Scientist: The target is small ribosomal subunit protein uS9, from the TACK group.

Target sequence: MVDVIVSGKRKTAVARAIIREGVGRVVYNGYPIEAYPNEQAKQRIMEPLNIIPEKLRNQVDIFINARGGGFMGQADAARMAIGLGLVKYTGSDEIKRILTEYDRTILSGDPRRKEPKKFGGPGARRRFQKSYR

Starting binder sequence: DELARLFDKFNEVMYEPDDDEKLQELIDKIRSVKDLKILKILLQGVDNTTEYVDILSEADEEEKKKSRDILKKLEKVVRERIKELQ

A model of the two together, with the target as the first chain:
């Protein structure tokens, strides 16, 4: 399997994830996910991983960087990145169906607070990429 | 709480690799940590981030090199502090 790189977003929060062959490690903003202190955010991030087959979960490593917004917005962006990454990594319509049936916003995002005609969207992407230049 | 503040600063540094003041603040904070478990988790974070920083960053090569150099420096600082406490 080839490494997969995907992005997810929620409002001003953006997450990028890599999914690769591995042994079930999940790393979120440097944390091994088990050590992440905010339980609500951790559970949100882990949702797509909790509903896919355990075999698949144990055969991949997932690394996520999330920035922008608040800690729950970042968790939502990461959740989306993980879901998109799992679908792309597996190429599986069944995985896509499992995630969509659980919560369609995992793969498509929450359309609430789309970027209005002002500058919210480009600024968020700039912050994720090279916003500090 | 101390762990969360350390990782928040770490991620801030990695997001702004050109900000030498933030890097120095993180180094100083690492050198003041007394909890060995927190340092070992942070070391895991630095090592994990080193595995994927080039892949997940959309920055140019100059900024990526800076990020790699920062991660090498942070690994050294954390390992030195761990040794001081053992």
């Amino acid at each position: 399997m080839v490494d997969v790189i995907v992005s997810g977003k929620r409002k001003t929060a953006v997450a990028r994830a890599i999914i690769r062959e591995g042994v079930g490690r999940v790393v979120y903003n440097g944390y091994p996910i088990e050590a992440y202190p905010n339980e609500q955010a951790k559970q949100r991030i882990m949702e797509p991983l909790n509903i896919i087959p355990e075999k698949l979960r144990n055969q991949v490593d997932i690394f996520i960087n999330a920035r922008g917004g608040g800690f729950m917005g970042q968790a939502d962006a990461a959740r989306m990145a993980i879901g998109l990454g799992l679908v792309k990594y597996t190429g599986s319509d069944e995985i896509k169906r499992i995630l969509t049936e659980y919560d369609r916003t995992i793969l498509s995002g929450d359309p609430r607070r789309k970027e209005p005609k002002k500058f919210g969207g480009p600024g968020a992407r700039r912050r994720f990429q090279k916003s500090y230049r | 709480d101390e762990l969360a503040r350390l990782f928040d600063k770490f991620n801030e540094v990695m997001y702004e690799p050109d900000d030498d003041e933030k890097l120095q603040e993180l180094i100083d904070k690492i050198r003041s940590v007394k909890d060995l478990k927190i340092l070992k988790i942070l070391l895991q974070g630095v090592d994990n981030t080193t595995e994927y920083v080039d892949i997940l960053s959309e920055a140019d090569e100059e900024e990526k090199k800076k990020s790699r150099d920062i991660l090498k420096k942070l690994e050294k600082v954390v390992r030195e502090r761990i040794k001081e406490l053992q």

Colleague: Every structure and binding outcome here comes from computation rather than measurement.

Scientist: What does Gly45Ser + Asp60Trp do to the starting binder?

Colleague: It is predicted to bind worse. Binder Gly45, in helix 3, grazes target Gly30, while Asp60, in a binder loop, has no lasting contact. The variant cannot be placed reliably on the target. Serine may crowd a close approach, but either replacement could be responsible.

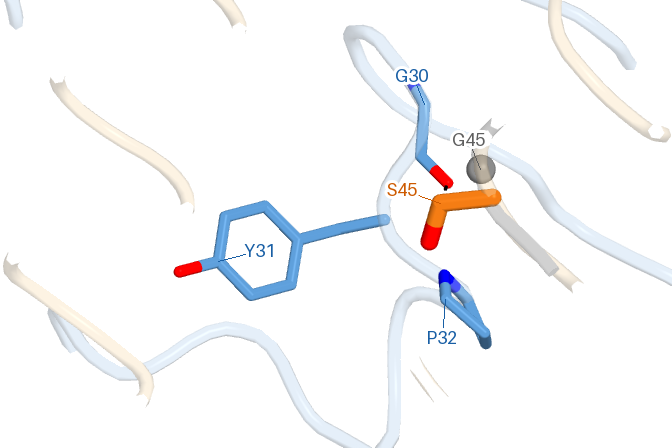
Gly45Ser, with the old residue in gray, the new side chain in orange, and target Gly30, Tyr31 and Pro32 in blue. Dashes in these pictures mark polar contacts in a single prediction; some don't hold up in repeat predictions, and the text doesn't count them.

Scientist: What about Asn48Val?

Colleague: That is expected to hurt badly. Binder Asn48, in helix 3, rests against target Val27, and with valine there is no dependable bound arrangement. A hydrophobic neighbor might seem to invite valine, but the site may need asparagine's polar amide or its shape.

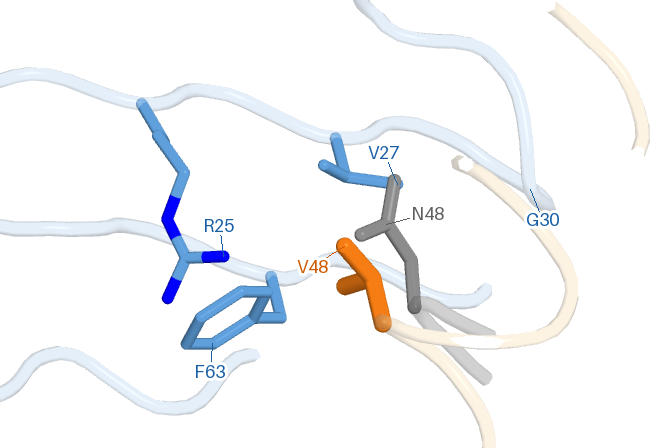
Asn48Val beside target Arg25, Val27, Gly30 and Phe63.

Scientist: How does Phe7Ser + Ile55Tyr fare?

Colleague: Much worse binding is predicted. Phe7, in binder helix 1, covers target Gly30 and Tyr31, and Ile55, in helix 3, meets target Ile5 and Ile18. The variant's placement is uncertain. Serine removes a broad nonpolar face and tyrosine adds bulk at a hydrophobic patch, so either could spoil the fit.

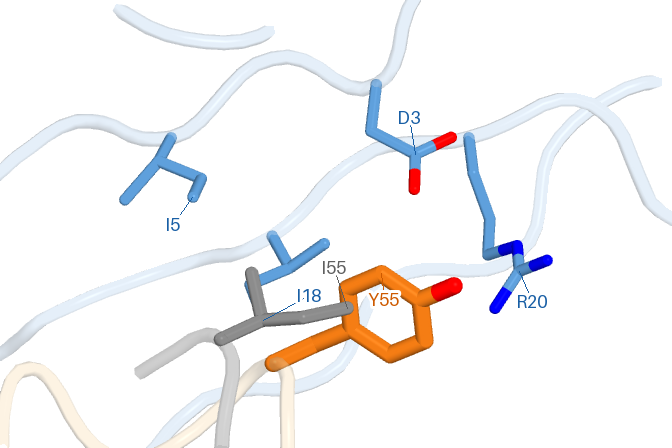
Ile55Tyr near target Asp3, Ile5, Ile18 and Arg20.

Scientist: And Tyr15Lys?

Colleague: Predicted binding is about the same. Tyr15, in binder helix 1, lies against target Arg67, whereas lysine finds no regular partner. That contact appears dispensable, but without a gain the starting sequence remains the working design.

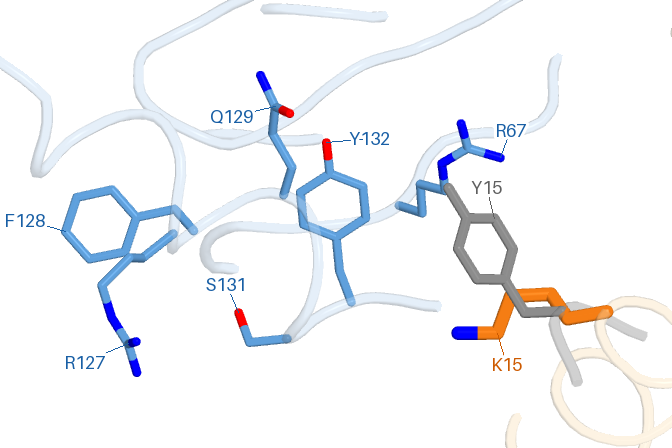
Tyr15Lys with target residues including Arg67, Phe128 and Tyr132.

Scientist: What happens with Phe7Tyr + Tyr15Phe?

Colleague: The pair is expected to hurt. The original binder rings meet target Gly30 and Tyr31 from position 7, and target Arg67 from position 15; the new rings cannot be located with confidence. Since position 15 tolerates lysine, the added hydroxyl at 7 is the likelier cause, though it is not isolated.

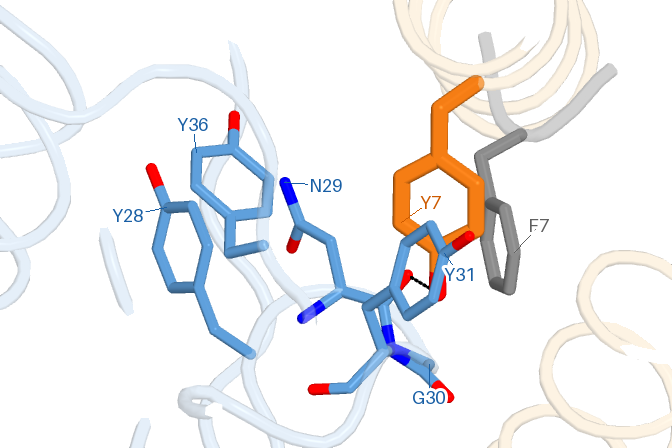
Phe7Tyr among target Tyr28, Asn29, Gly30, Tyr31 and Tyr36.

Scientist: How about Glu12Phe + Glu58Asp?

Colleague: This variant is predicted to bind worse. Binder Glu12, in helix 1, has no stable contact, but the binder's loop residue Glu58 forms a salt bridge with target Arg16. Aspartate keeps the charge with less reach, which might weaken that pairing. With no reliable complex and two replacements, the cause stays open.

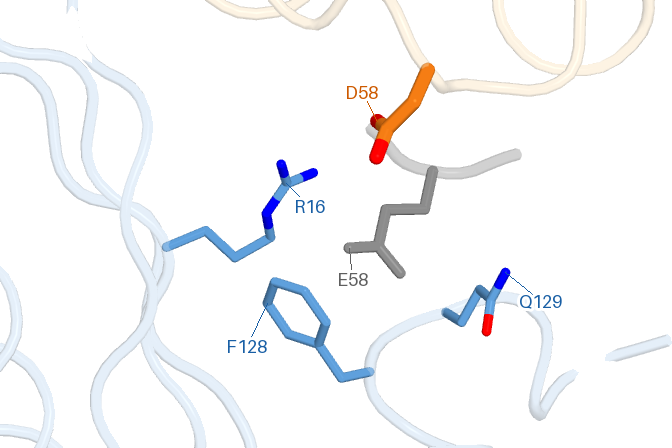
Glu58Asp, with the variant laid onto the earlier design's pose, near target Arg16, Phe128 and Gln129.

Scientist: What comes of Asn11Ala + Tyr15Gln?

Colleague: Binding is predicted to be worse. Asn11, in binder helix 1, touches target Asn29 and hydrogen-bonds to its backbone, while binder Tyr15 meets target Arg67. The new contacts are uncertain. Alanine's side chain cannot make that hydrogen bond, a plausible cost, although glutamine may contribute too.

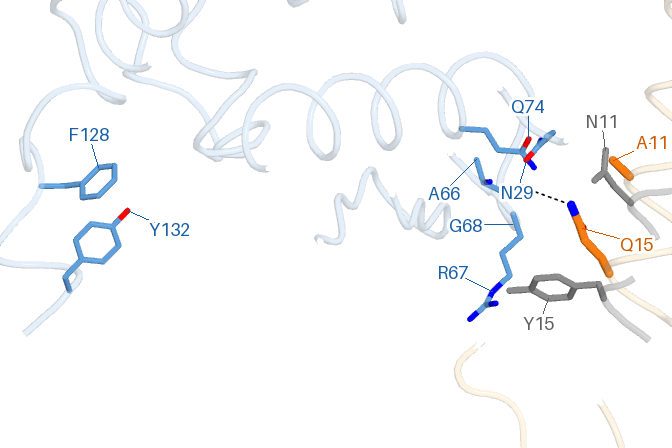
Asn11Ala + Tyr15Gln with target residues including Asn29, Ala66 and Arg67.

Scientist: And Gly45Leu?

Colleague: It is expected to hurt a great deal. Glycine lets binder helix 3 pass close to target Gly30, and leucine leaves no convincing bound position. Together with the earlier serine variant, this suggests there is little room for a side chain.

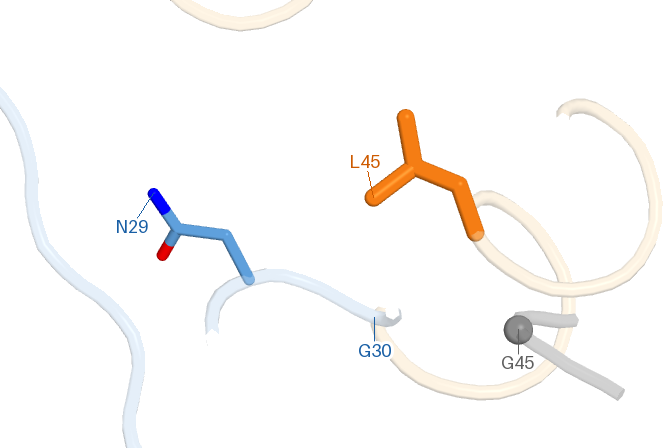
Gly45Leu next to target Asn29 and Gly30.

Scientist: What does Asn11Gln + Glu63Asn do?

Colleague: It is predicted to bind far better, and becomes the working design. Binder Gln11 keeps both the contact with target Asn29 and the hydrogen bond to its backbone. Glu63, in binder helix 4, brushes target Arg133, while Asn63 has no steady partner.

The binder also shifts. Its Tyr52 gains target Ile18, its Ile55 trades target Ile5 for Arg20, and its Leu56 stops resting on target Arg16 and Ala17. Binder Glu51 ends up near the like-charged target Asp61. The longer glutamine may preserve the hydrogen bond while allowing a better seating, but neither replacement can be credited alone.

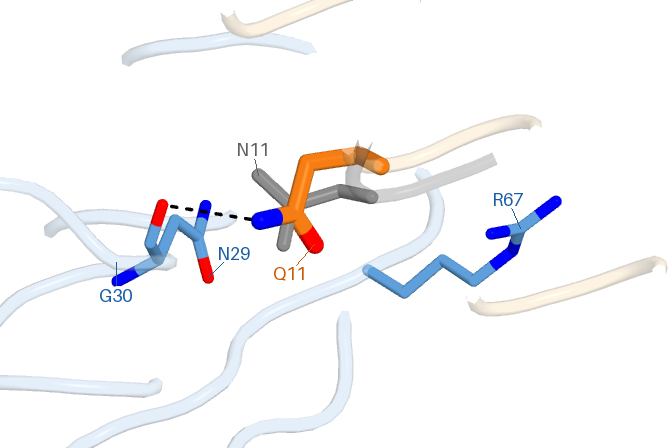
Asn11Gln beside target Asn29, Gly30 and Arg67.

Scientist: From that design, what about Leu3Asn + Asn48His?

Colleague: The prediction is for much worse binding. Leu3, in binder helix 1, leans on target Tyr31. Binder Asn48 touches target Val27 and, in this working design, hydrogen-bonds to the backbone of target Gly30. No trustworthy arrangement emerges for the variant. Lost nonpolar contact at 3 or an ill-fitting ring at 48 could each explain it.

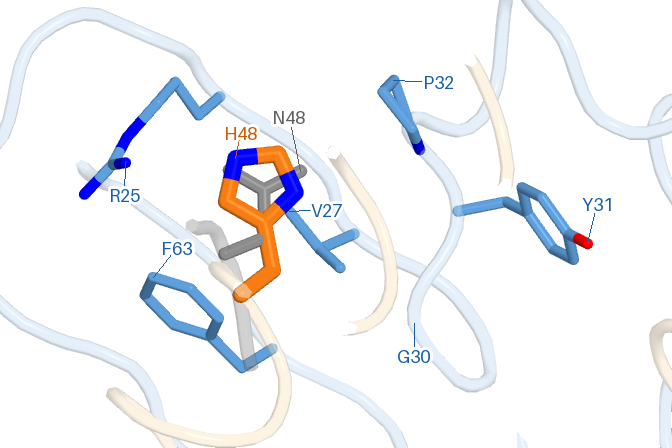
Asn48His with target residues including Arg25, Val27, Gly30 and Phe63.

Scientist: How does Phe7Thr + Ser57Ala turn out?

Colleague: These are expected to hurt severely. Binder Phe7 covers target Gly30 and Tyr31, whereas Ser57, in a binder loop, has no persistent contact. The variant's position is unresolved. Suspicion falls on losing the ring, which small threonine cannot mimic, but alanine's effect is not separated out.

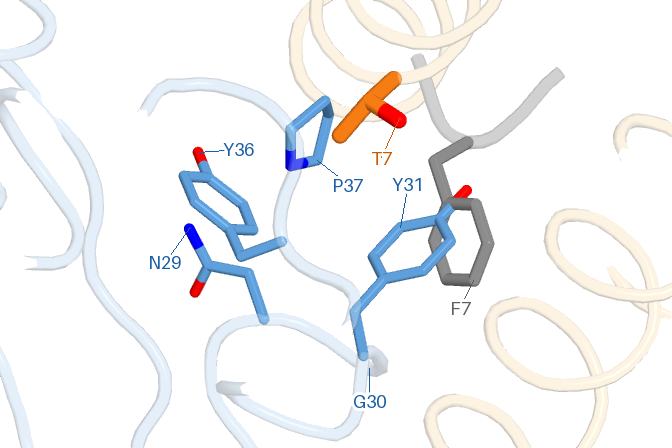
Phe7Thr near target Asn29, Gly30, Tyr31, Tyr36 and Pro37.

Scientist: And Leu56Asn?

Colleague: That is expected to help greatly, and it joins the working design. At this binder loop position, both leucine and asparagine touch target Ile18. The binder shifts, and its Glu58 gains a contact with target Ile5 and a salt bridge to target Arg16, a pairing also seen in the starting design. Asparagine readily adopts turn conformations, so it may let the loop present Glu58 more favorably. A replacement's benefit can lie in what its neighbors get to do.

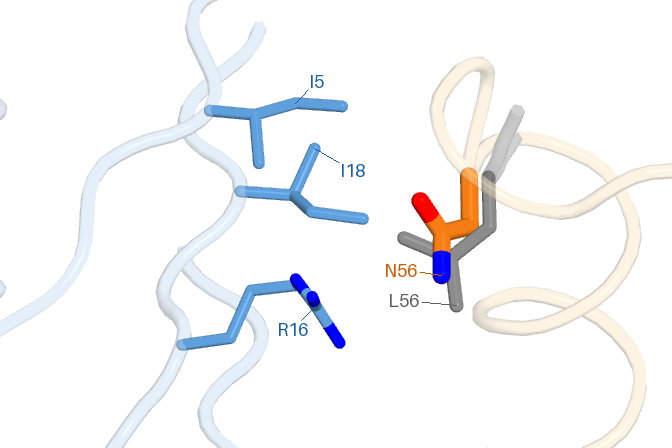
Leu56Asn beside target Ile5, Arg16 and Ile18.

Scientist: What is the effect of Pro17Leu?

Colleague: Little change in binding is predicted. Pro17, in a binder loop, has no regular target contact, and leucine only skims target Lys118. So light a touch seems to add little, and proline stays.

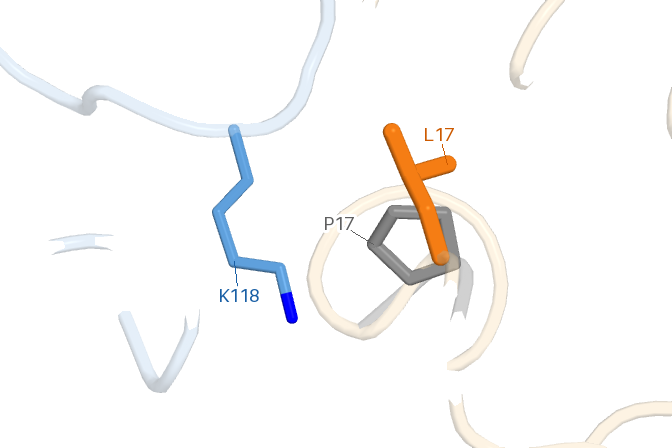
Pro17Leu near target Lys118, with the old binder laid onto the new pose.

Scientist: How about Gln44Lys?

Colleague: It is predicted to bind about as well, and is not kept. Both residues reach from binder helix 3 to target Pro32, although the binder's seating shifts. Each has a run of methylene groups, which may be all that this proline contact needs.

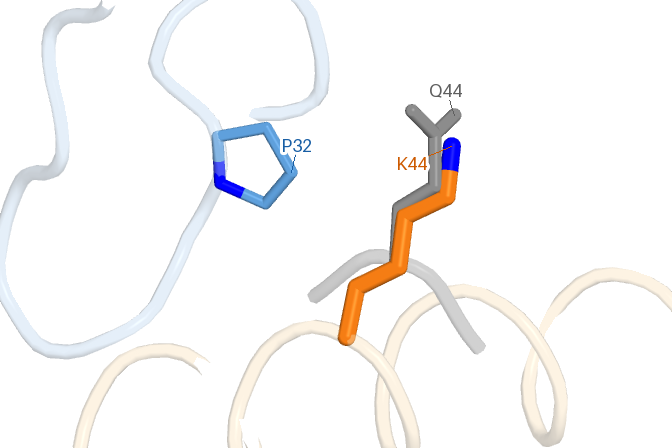
Gln44Lys against target Pro32.

Scientist: And Gln44Lys + Ser57Thr?

Colleague: Together they are expected to make no real difference. The binder shifts, but its Lys44 still meets target Pro32, and its Thr57 grazes target Ile5 just as serine does. The extra methyl group apparently finds nothing useful, and neither replacement is carried forward.

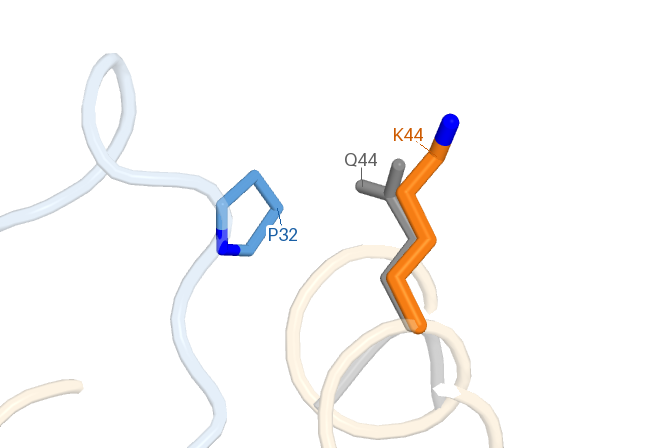
Gln44Lys from the paired variant, with target Pro32.

Scientist: What does Glu21Lys do?

Colleague: Predicted binding is essentially unchanged. Neither residue at this position in binder helix 2 makes a lasting target contact, which probably explains why even a charge reversal is tolerated. The working design keeps glutamate.

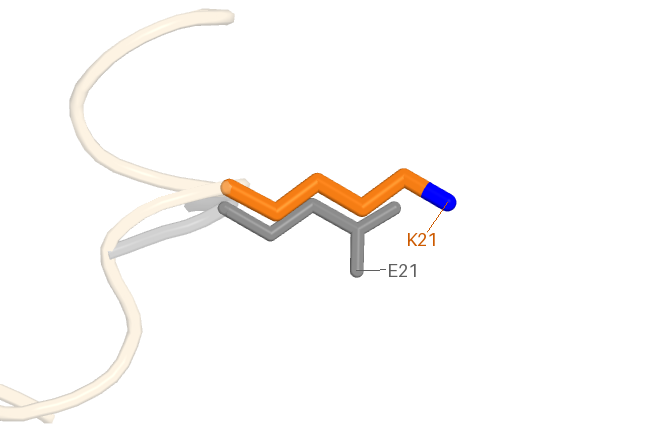
Glu21Lys, with no target residue close enough to be drawn.

Scientist: What happens with Phe7Lys + Gln11Asn?

Colleague: That variant is predicted to bind far worse. Binder Lys7 still meets target Tyr31 but loses Gly30. Binder Asn11 only brushes target Asn29, without glutamine's hydrogen bond to the backbone. Elsewhere, binder Leu3 loses target Tyr31, and binder Ile41, in helix 3, trades target Ala35 for Tyr31. Asparagine does make that hydrogen bond in the starting design, so its shorter reach alone is an incomplete explanation. The two replacements may unsettle this patch together.

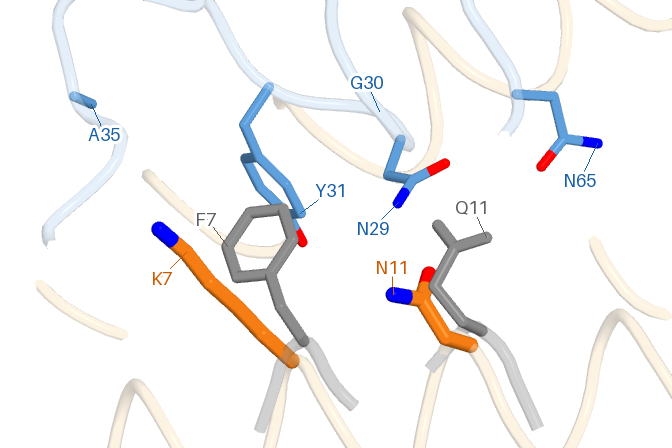
Phe7Lys + Gln11Asn among target Asn29, Gly30, Tyr31, Ala35 and Asn65.

Scientist: How does Asn48Asp fare?

Colleague: It is expected to hurt, so asparagine stays. Binder Asp48 keeps the contact with target Val27 and gains a salt bridge to target Arg25, while binder Glu51 gains one to target Arg20. However, the hydrogen bond to the backbone of target Gly30 disappears. Asparagine's side chain can donate a hydrogen bond and charged aspartate's cannot, so that bond may be worth more than the new charge pairs.

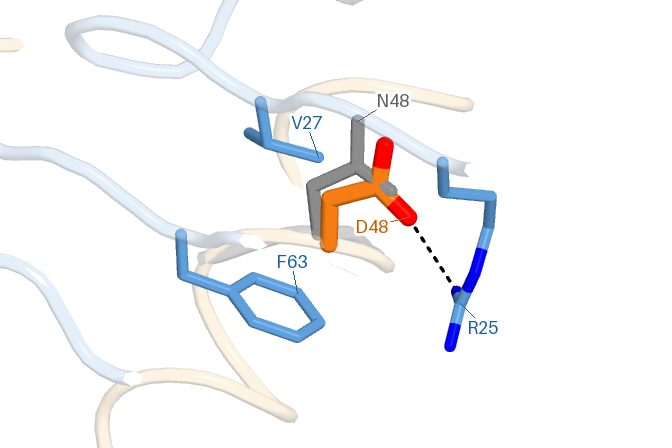
Asn48Asp near target Arg25, Val27 and Phe63, with the old binder laid onto the new pose.

Scientist: Which design comes out best overall?

Colleague: The one carrying Asn11Gln + Leu56Asn + Glu63Asn. It is predicted to bind far better than the starting binder, and its interface is modelled with confidence.

Final binder sequence: DELARLFDKFQEVMYEPDDDEKLQELIDKIRSVKDLKILKILLQGVDNTTEYVDINSEADEENKKKSRDILKKLEKVVRERIKELQ

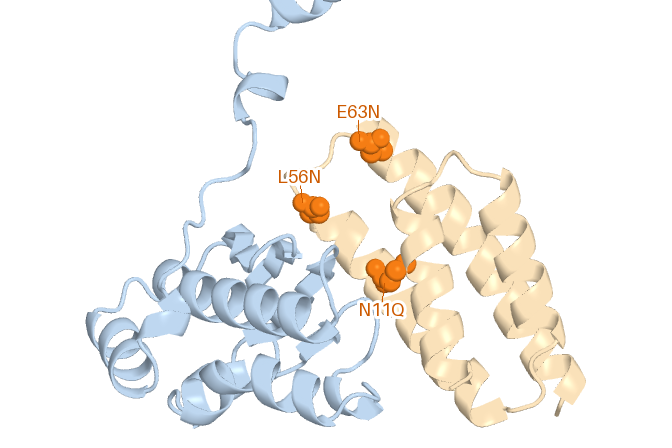
The whole final complex, with the target pale blue, the binder pale orange, and the side chains of Asn11Gln + Leu56Asn + Glu63Asn as orange spheres.

Scientist: What does this target want from a binder?

Colleague: The predictions favor a close fit around the target loop from Asn29 to Pro32. Binder Leu3 and Phe7 supply nonpolar surface against target Tyr31, while the neutral amides of binder Gln11 and Asn48 hydrogen-bond to the loop's backbone. Binder Gly45 appears to leave room for that approach. Alongside, binder Ile41 meets target Ala35, and either glutamine or lysine at binder position 44 serves against target Pro32.

They also favor covering the target's strands. Binder Tyr52 and Ile55 lay aromatic and aliphatic side chains over target Ile18 and Phe63, and binder Glu51 and Glu58 pair with target Arg25 and Arg16, respectively. In the binder loop, asparagine is preferred to leucine at 56, perhaps because it helps position Glu58. Binder positions 15, 17, 21 and 57 each tolerate a replacement without gain.

The predictions argue against bulk at binder position 45 and against giving up the amide at 48, even for a salt bridge. Every variant that replaces Phe7 is also predicted to bind worse, as are those that replace Leu3, enlarge Ile55 or shorten Glu58. Those changes always come with a second replacement, so they are reasons for caution rather than firm rules.